A phenylalanine with acidic side chains close by marks the binding site on this target, a CdiI immunity protein domain-containing protein from Neisseria.

The target sequence is MKKDFIVYGQEQRDIVAGGISAVAAVLLEGSEESKRSLLFCLDYYLDPYYGCLHPDSDGIFILLQQCFLTEPSSEVRADIMQLLSDYCDCPLDVLRRYLPDVPKEWREDVLRLLAEP

The starting design, a 71-residue minibinder, is GIEFEMRDLEGRLKRLSAGNSRQQRILARAGRIFEVFRRLVAKGASPAELRKYYRHSRNALRRFREFLAAQ

Here is the predicted structure of the unmutated complex.
Amino acid sequence: MKKDFIVYGQEQRDIVAGGISAVAAVLLEGSEESKRSLLFCLDYYLDPYYGCLHPDSDGIFILLQQCFLTEPSSEVRADIMQLLSDYCDCPLDVLRRYLPDVPKEWREDVLRLLAEP
Amino acid sequence: GIEFEMRDLEGRLKRLSAGNSRQQRILARAGRIFEVFRRLVAKGASPAELRKYYRHSRNALRRFREFLAAQ
Repeated sequence: MKKDFIVYGQEQRDIVAGGISAVAAVLLEGSEESKRSLLFCLDYYLDPYYGCLHPDSDGIFILLQQCFLTEPSSEVRADIMQLLSDYCDCPLDVLRRYLPDVPKEWREDVLRLLAEP
Repeated sequence: GIEFEMRDLEGRLKRLSAGNSRQQRILARAGRIFEVFRRLVAKGASPAELRKYYRHSRNALRRFREFLAAQ
């Protein structure tokens, strides 16, 4: 399997169906590969294009902000930021409140996102 | 205006390929935006509705433009 192209399948869809607690368990404690597969899967459930918007999408966006602040992998942080910037249309209150904790390499991107809600 | 810009960007998308999953997600999201925009135009959406969708998509479009600039 090519490591540059993350894939997801039924396992990830089942995790999302299990609700925000199941998603959080993977995003906080899973391997980088597991996290990235789940984040790729979340595109399907957060993009209105598919008509399958997750009923807890607001909670997922809160979780994603929390995970972004503690995530050690730059690749996983980038995946999270893409989801937040592309799909979240609510205030990014966690990132705004904890802006000093945002990694330096991401501060410009986060500030841009916070400035144009 | 907006319709011309979106047609131009969609044309640019067709000449791109992703080198990794993040890029794949950038291109795929842009493609979905262009498809929805074309459908709105085809069904006669008002200029205000088109502008609203364009603004709603602005962060994904910015990310796509940043990808284009890096090529």

That phenylalanine is the target's Phe40, and the binder meets the surrounding surface with its second and third helices. All structures and outcomes here are computed, so each verdict reflects a prediction and not an experiment.

The first variant is S21V+H56K. On binder helix 2, Ser21 hydrogen-bonds to the backbone of target Asp4 and Ile6, while His56 on helix 3 only grazes target Asp89. By the model, the pair is less likely to bind. Val21 keeps the backbone-to-backbone bond with Asp4 but has no hydroxyl for the others, a plausible cost, though neither mutation is tested alone.

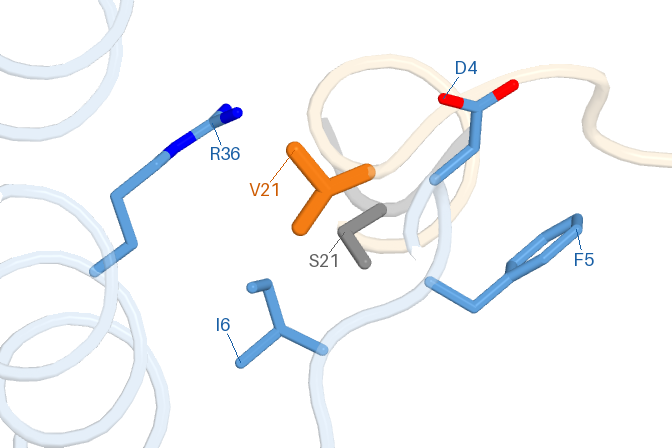
S21V is shown with target Asp4, Phe5, Ile6 and Arg36, the old side chain in gray, the new in orange and the target residues in blue. Each close-up shows one of several predicted models, with close polar atoms joined by dashes; the text follows the consensus of the predictions, so the two can differ.

Q24L+E35L changes two helix 2 residues: Gln24 rests against target Phe5, and Glu35 touches and hydrogen-bonds to target Tyr49. The model finds this variant far less likely to bind. It cannot place the binder reliably, which may reflect the loss of either polar group.

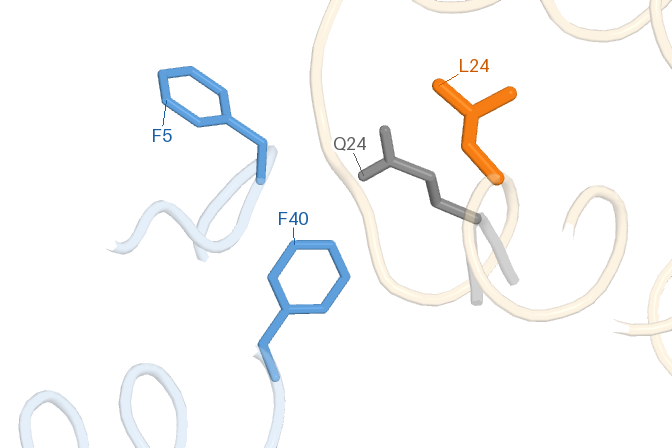
Q24L is shown with target Phe5 and Phe40.

R29W replaces a helix 2 arginine that forms a salt bridge with target Asp47 and lies against Tyr87. Predicted binding becomes far less likely. No dependable pose emerges, but a rigid indole may be too bulky here.

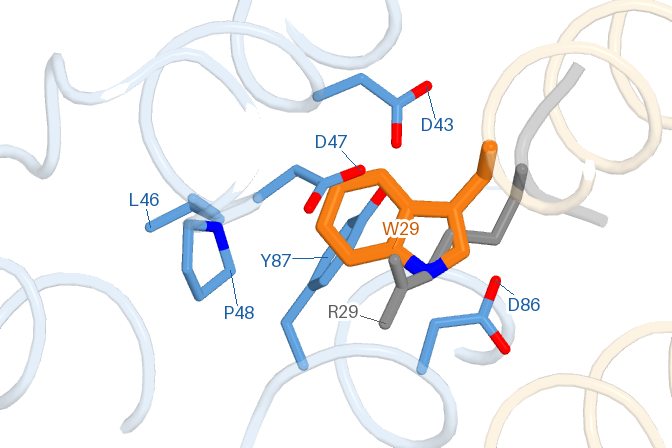
R29W is overlaid on the earlier pose, near target Asp43, Asp47, Asp86 and Tyr87.

S21R exchanges the serine bonded to the target's Asp4 and Ile6 backbone for a long, charged side chain. The modelled chance of binding stays about the same. Arg21 makes salt bridges with target Asp4 and Glu33, but gives up the backbone bonds and approaches the positive Arg36, so gains and losses probably cancel.

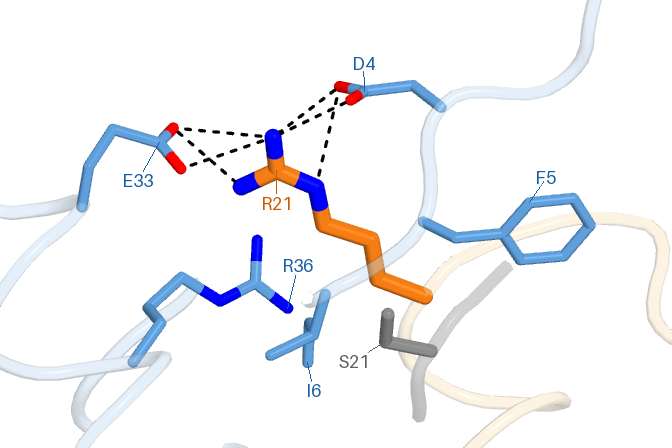
S21R is shown with target Asp4, Phe5, Ile6, Glu33 and Arg36.

Further along helix 2, R32W replaces an arginine that pairs with target Asp47, lies against Tyr49 and Tyr50, and hydrogen-bonds to Tyr50 and Tyr87. This variant is far less likely to bind, by the model. Its placement is uncertain, but an aromatic ring presumably cannot stand in for arginine's charge and multiple hydrogen-bond donors.

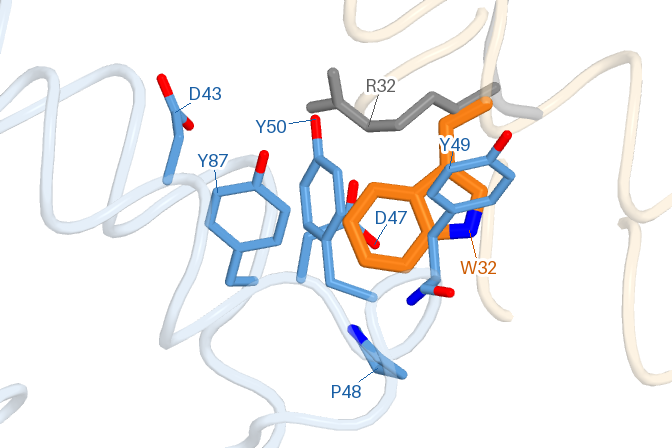
R32W is overlaid on the earlier pose, near target Asp47, Tyr49, Tyr50 and Tyr87.

On helix 3, R58K alters a residue that just brushes target Glu116. The model sees essentially no change in the likelihood of binding. Lys58 settles against Glu116, and a swap that preserves charge at the rim probably matters little.

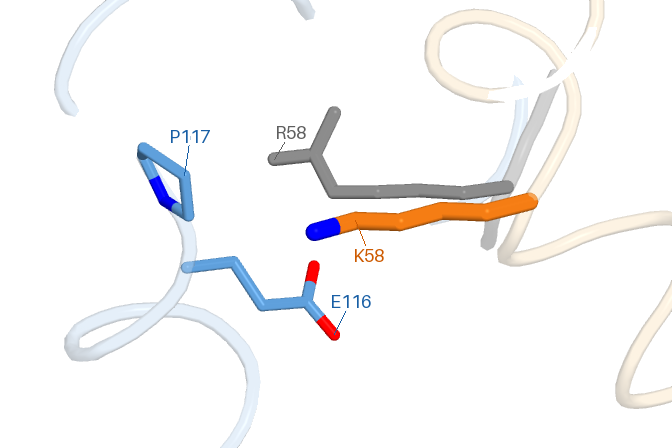
R58K is shown with target Glu116 and Pro117.

S21L+R29Y removes both the serine that bonds to the target's Asp4 and Ile6 backbone and the arginine paired with target Asp47. Binding is predicted to be far less likely. With no trustworthy pose, the cause could be the missing hydroxyl at 21, the ring at 29, or both.

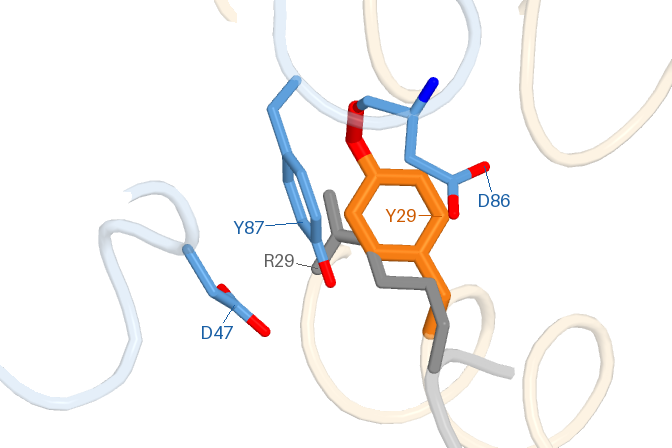
R29Y is shown with target Asp47, Asp86 and Tyr87.

R29L, also made on the starting design, puts leucine in place of the arginine beside target Asp47 and Tyr87. The model rates it more likely to bind, and it becomes the working design. Leu29 lies against target Asp86, and binder Gln24 gains contact with target Phe40. The salt bridge is evidently dispensable in this setting, and an aliphatic chain may fit where rings do not.

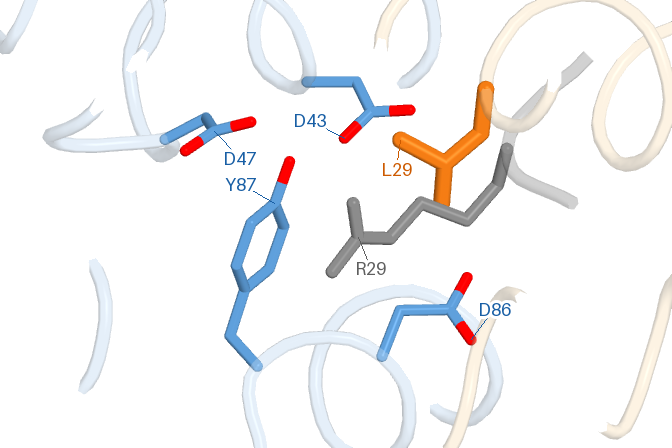
R29L is shown with target Asp43, Asp47, Asp86 and Tyr87.

R58H changes the helix 3 arginine that now skims target Cys88. By the model, this variant is about as likely to bind as the working design, and it is not kept. His58 makes no lasting contact with the target, again suggesting a peripheral position.

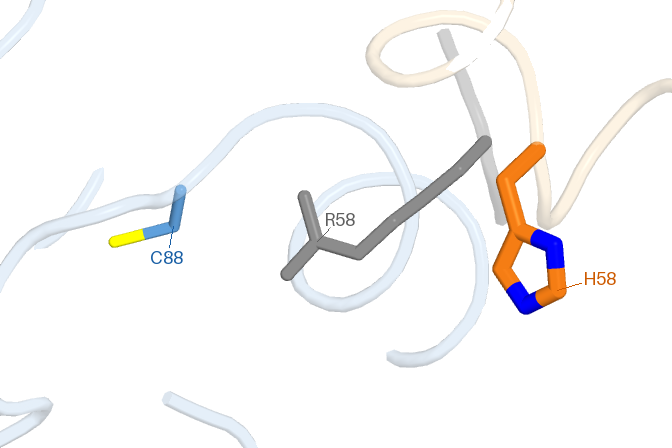
R58H is shown with target Cys88.

R25L replaces a helix 2 arginine that lies against target Phe40, Gln82 and Leu83, pairs with Asp43 and hydrogen-bonds to the Asp79 backbone. The variant comes out far less likely to bind in the model. No reliable pose is found; leucine may be too small to fill this space, and it offers Asp43 no partner.

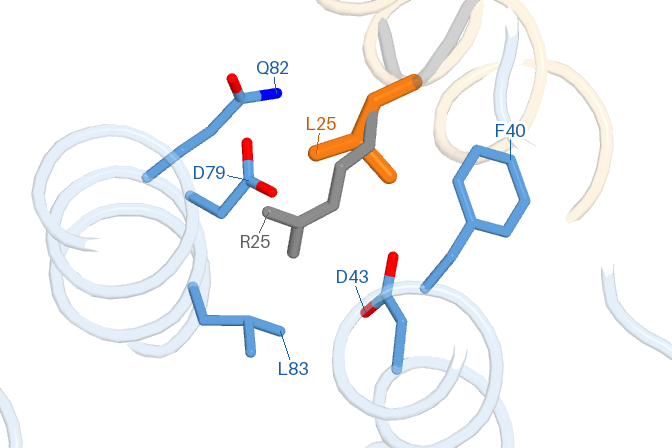
R25L is overlaid on the earlier pose, among target Phe40, Asp43, Asp79, Gln82 and Leu83.

R25W puts tryptophan in place of the same arginine, amid target Phe40, Asp43 and Leu83. It is more likely to bind, by the model, and joins R29L in the working design. Trp25 contacts target Ile6, Leu39, Phe40, Asp79, Gln82 and Leu83, and both touches and hydrogen-bonds to Asp43. The pocket seems to suit a large side chain with a hydrogen-bond donor, which arginine and tryptophan have and leucine lacks, and the indole adds nonpolar surface.

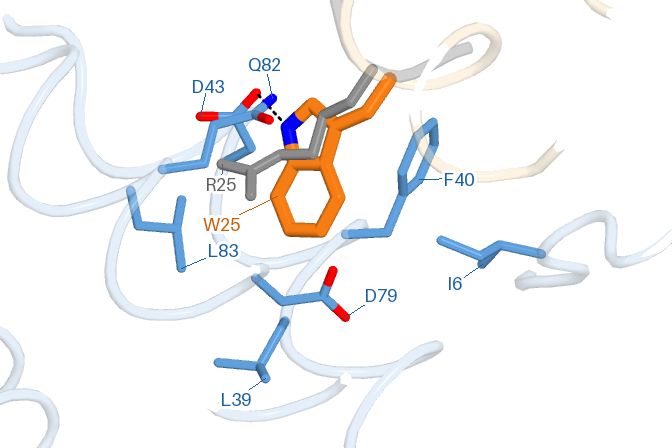
R25W is shown with target Ile6, Leu39, Phe40, Asp43, Asp79, Gln82 and Leu83.

Q24D shortens a glutamine that now touches target Phe5, Ile6 and Phe40 and hydrogen-bonds to the Ile6 backbone. The model makes binding far less likely and yields no dependable pose. Aspartate brings negative charge to an acidic site and, like the leucine tried earlier, lacks the amide that probably secures this target loop.

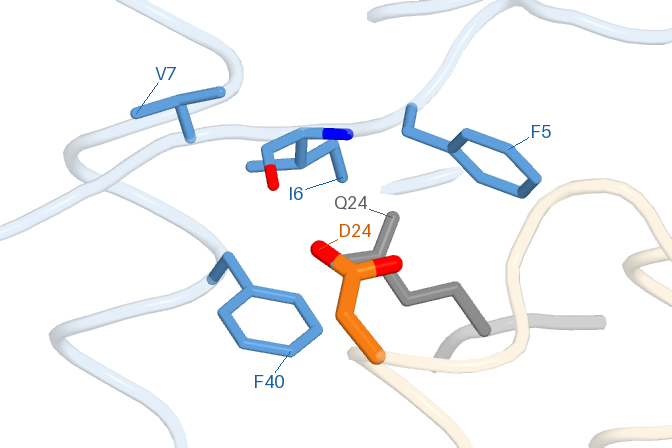
Q24D is overlaid on the earlier pose, near target Phe5, Ile6, Val7 and Phe40.

In the loop before helix 2, G19P replaces a glycine in faint contact with target Lys3 and Phe5. This variant is predicted to be less likely to bind. Pro19 still only grazes Phe5, and among other small shifts binder Arg22 loses a hydrogen bond to target Gln82. The contacts give no clear explanation, though the loop may need glycine's flexibility.

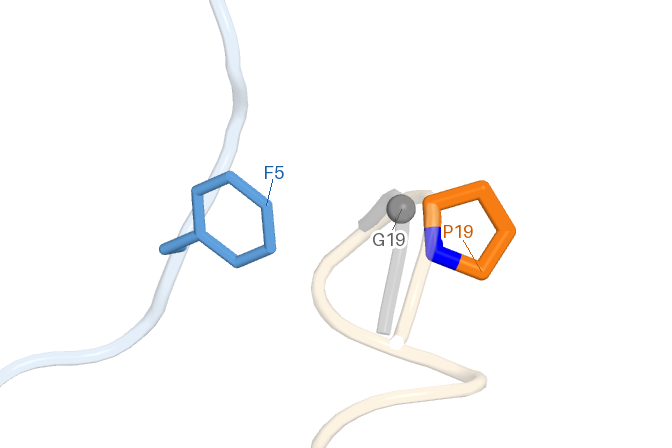
G19P is shown with target Phe5.

R32Q neutralizes an arginine that, in the working design, pairs with target Asp43, hydrogen-bonds to Tyr44 and the Asp43 backbone, and touches Tyr50. By the model, binding is far less likely. Gln32 reaches only Tyr50, and binder Trp25, Leu29 and Val36 also lose contacts. As with tryptophan here, the missing positive charge is a likely cause.

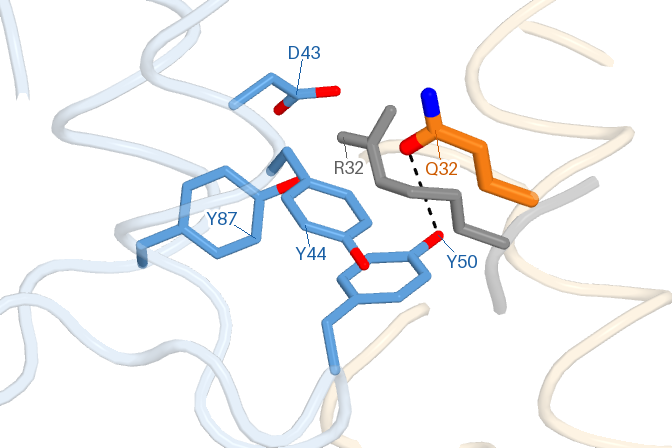
R32Q is shown with target Asp43, Tyr44, Tyr50 and Tyr87.

V36W enlarges a helix 2 valine that sits against target Tyr49 and Tyr50. The model judges the result far less likely to bind. Trp36 keeps only Tyr49, and the distant binder Gln24 lets go of target Ile6, suggesting that the extra bulk shifts the helix.

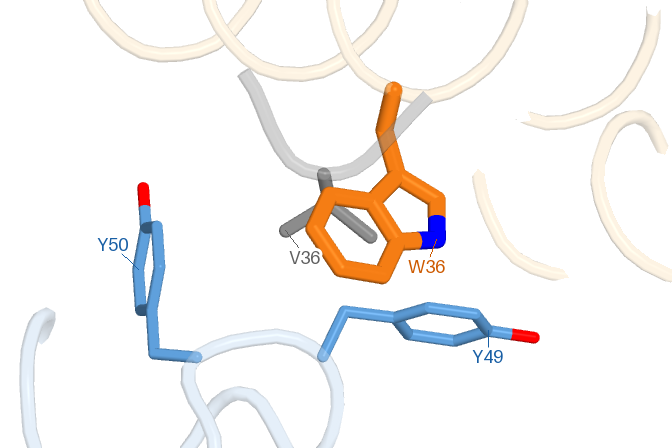
V36W is shown with target Tyr49 and Tyr50.

A18P+L29R changes a loop alanine that brushes target Phe5 and restores arginine where Leu29 touches target Asp86. The pair is more likely to bind, by the model, and both mutations enter the working design. Pro18 rests on Phe5, while Arg29 forms salt bridges with target Asp47 and Asp86 and hydrogen-bonds to Tyr87. Proline may steady the loop, or arginine may fit better with Trp25 present than it did at the start; their contributions cannot be separated.

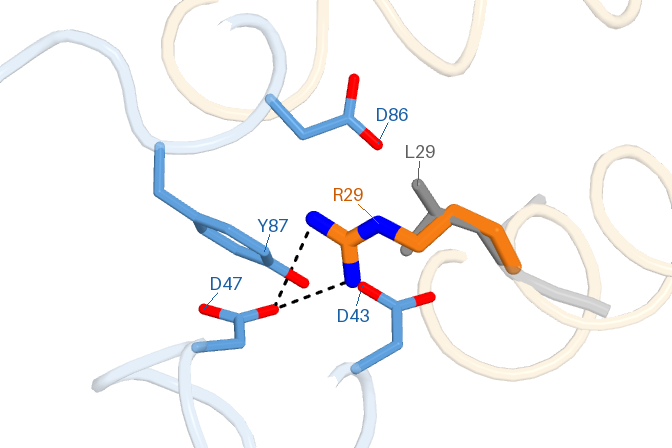
L29R is shown with target Asp43, Asp47, Asp86 and Tyr87.

R32K+N59R alters the arginine bonded to target Asp43 and Tyr44, along with a helix 3 asparagine that hydrogen-bonds to target Ser85. The model finds this variant less likely to bind. Lys32 keeps the Asp43 salt bridge but loses the bond to Tyr44, and binder Trp25 loses its bond to Asp43. Arg59 gains a salt bridge with target Glu116 but holds Ser85 only by its backbone. Either mutation could be responsible.

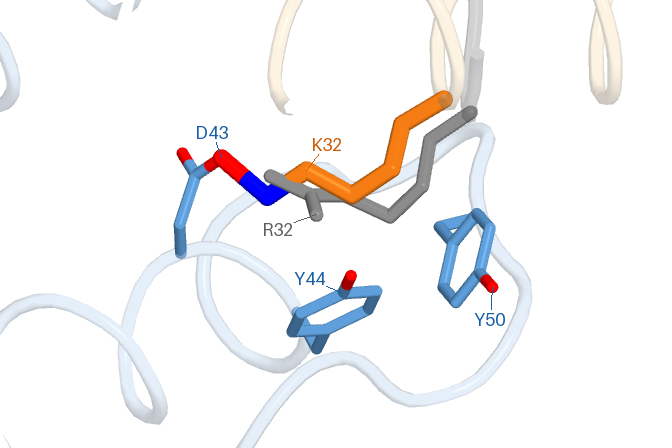
R32K is shown with target Asp43, Tyr44 and Tyr50.

The best design overall differs from the start by A18P+R25W, since position 29 has returned to arginine. By the model, it is far more likely to bind than the starting design, and its interface is predicted with confidence.

Its sequence is GIEFEMRDLEGRLKRLSPGNSRQQWILARAGRIFEVFRRLVAKGASPAELRKYYRHSRNALRRFREFLAAQ

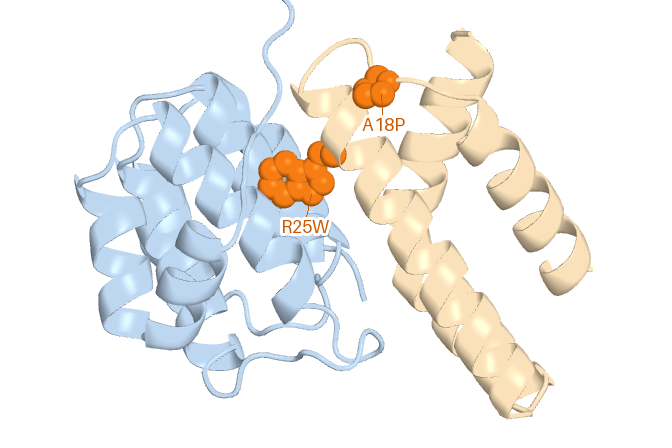
The whole final complex shows the target in pale blue and the binder in pale orange, with orange spheres for side chains that differ from the start.

The predictions favor a binder whose second helix carries the interface. Position 25 does best with tryptophan, which fills the pocket around target Phe40 and Leu83 while hydrogen-bonding to Asp43. Position 32 favors arginine between the target's aspartates and tyrosines, position 24 glutamine against the Phe5 and Ile6 loop, and position 36 a compact valine beside Tyr49 and Tyr50. Serine and arginine fare alike at 21, leucine or arginine can serve at 29 depending on the accompanying mutations, and 58 tolerates lysine or histidine. In the binder's loop, the favored design has proline at 18 and keeps glycine at 19. The predictions argue against large rings at 29, 32 and 36, leucine at 25, aspartate at 24, proline at 19, and removing the positive charge at 32.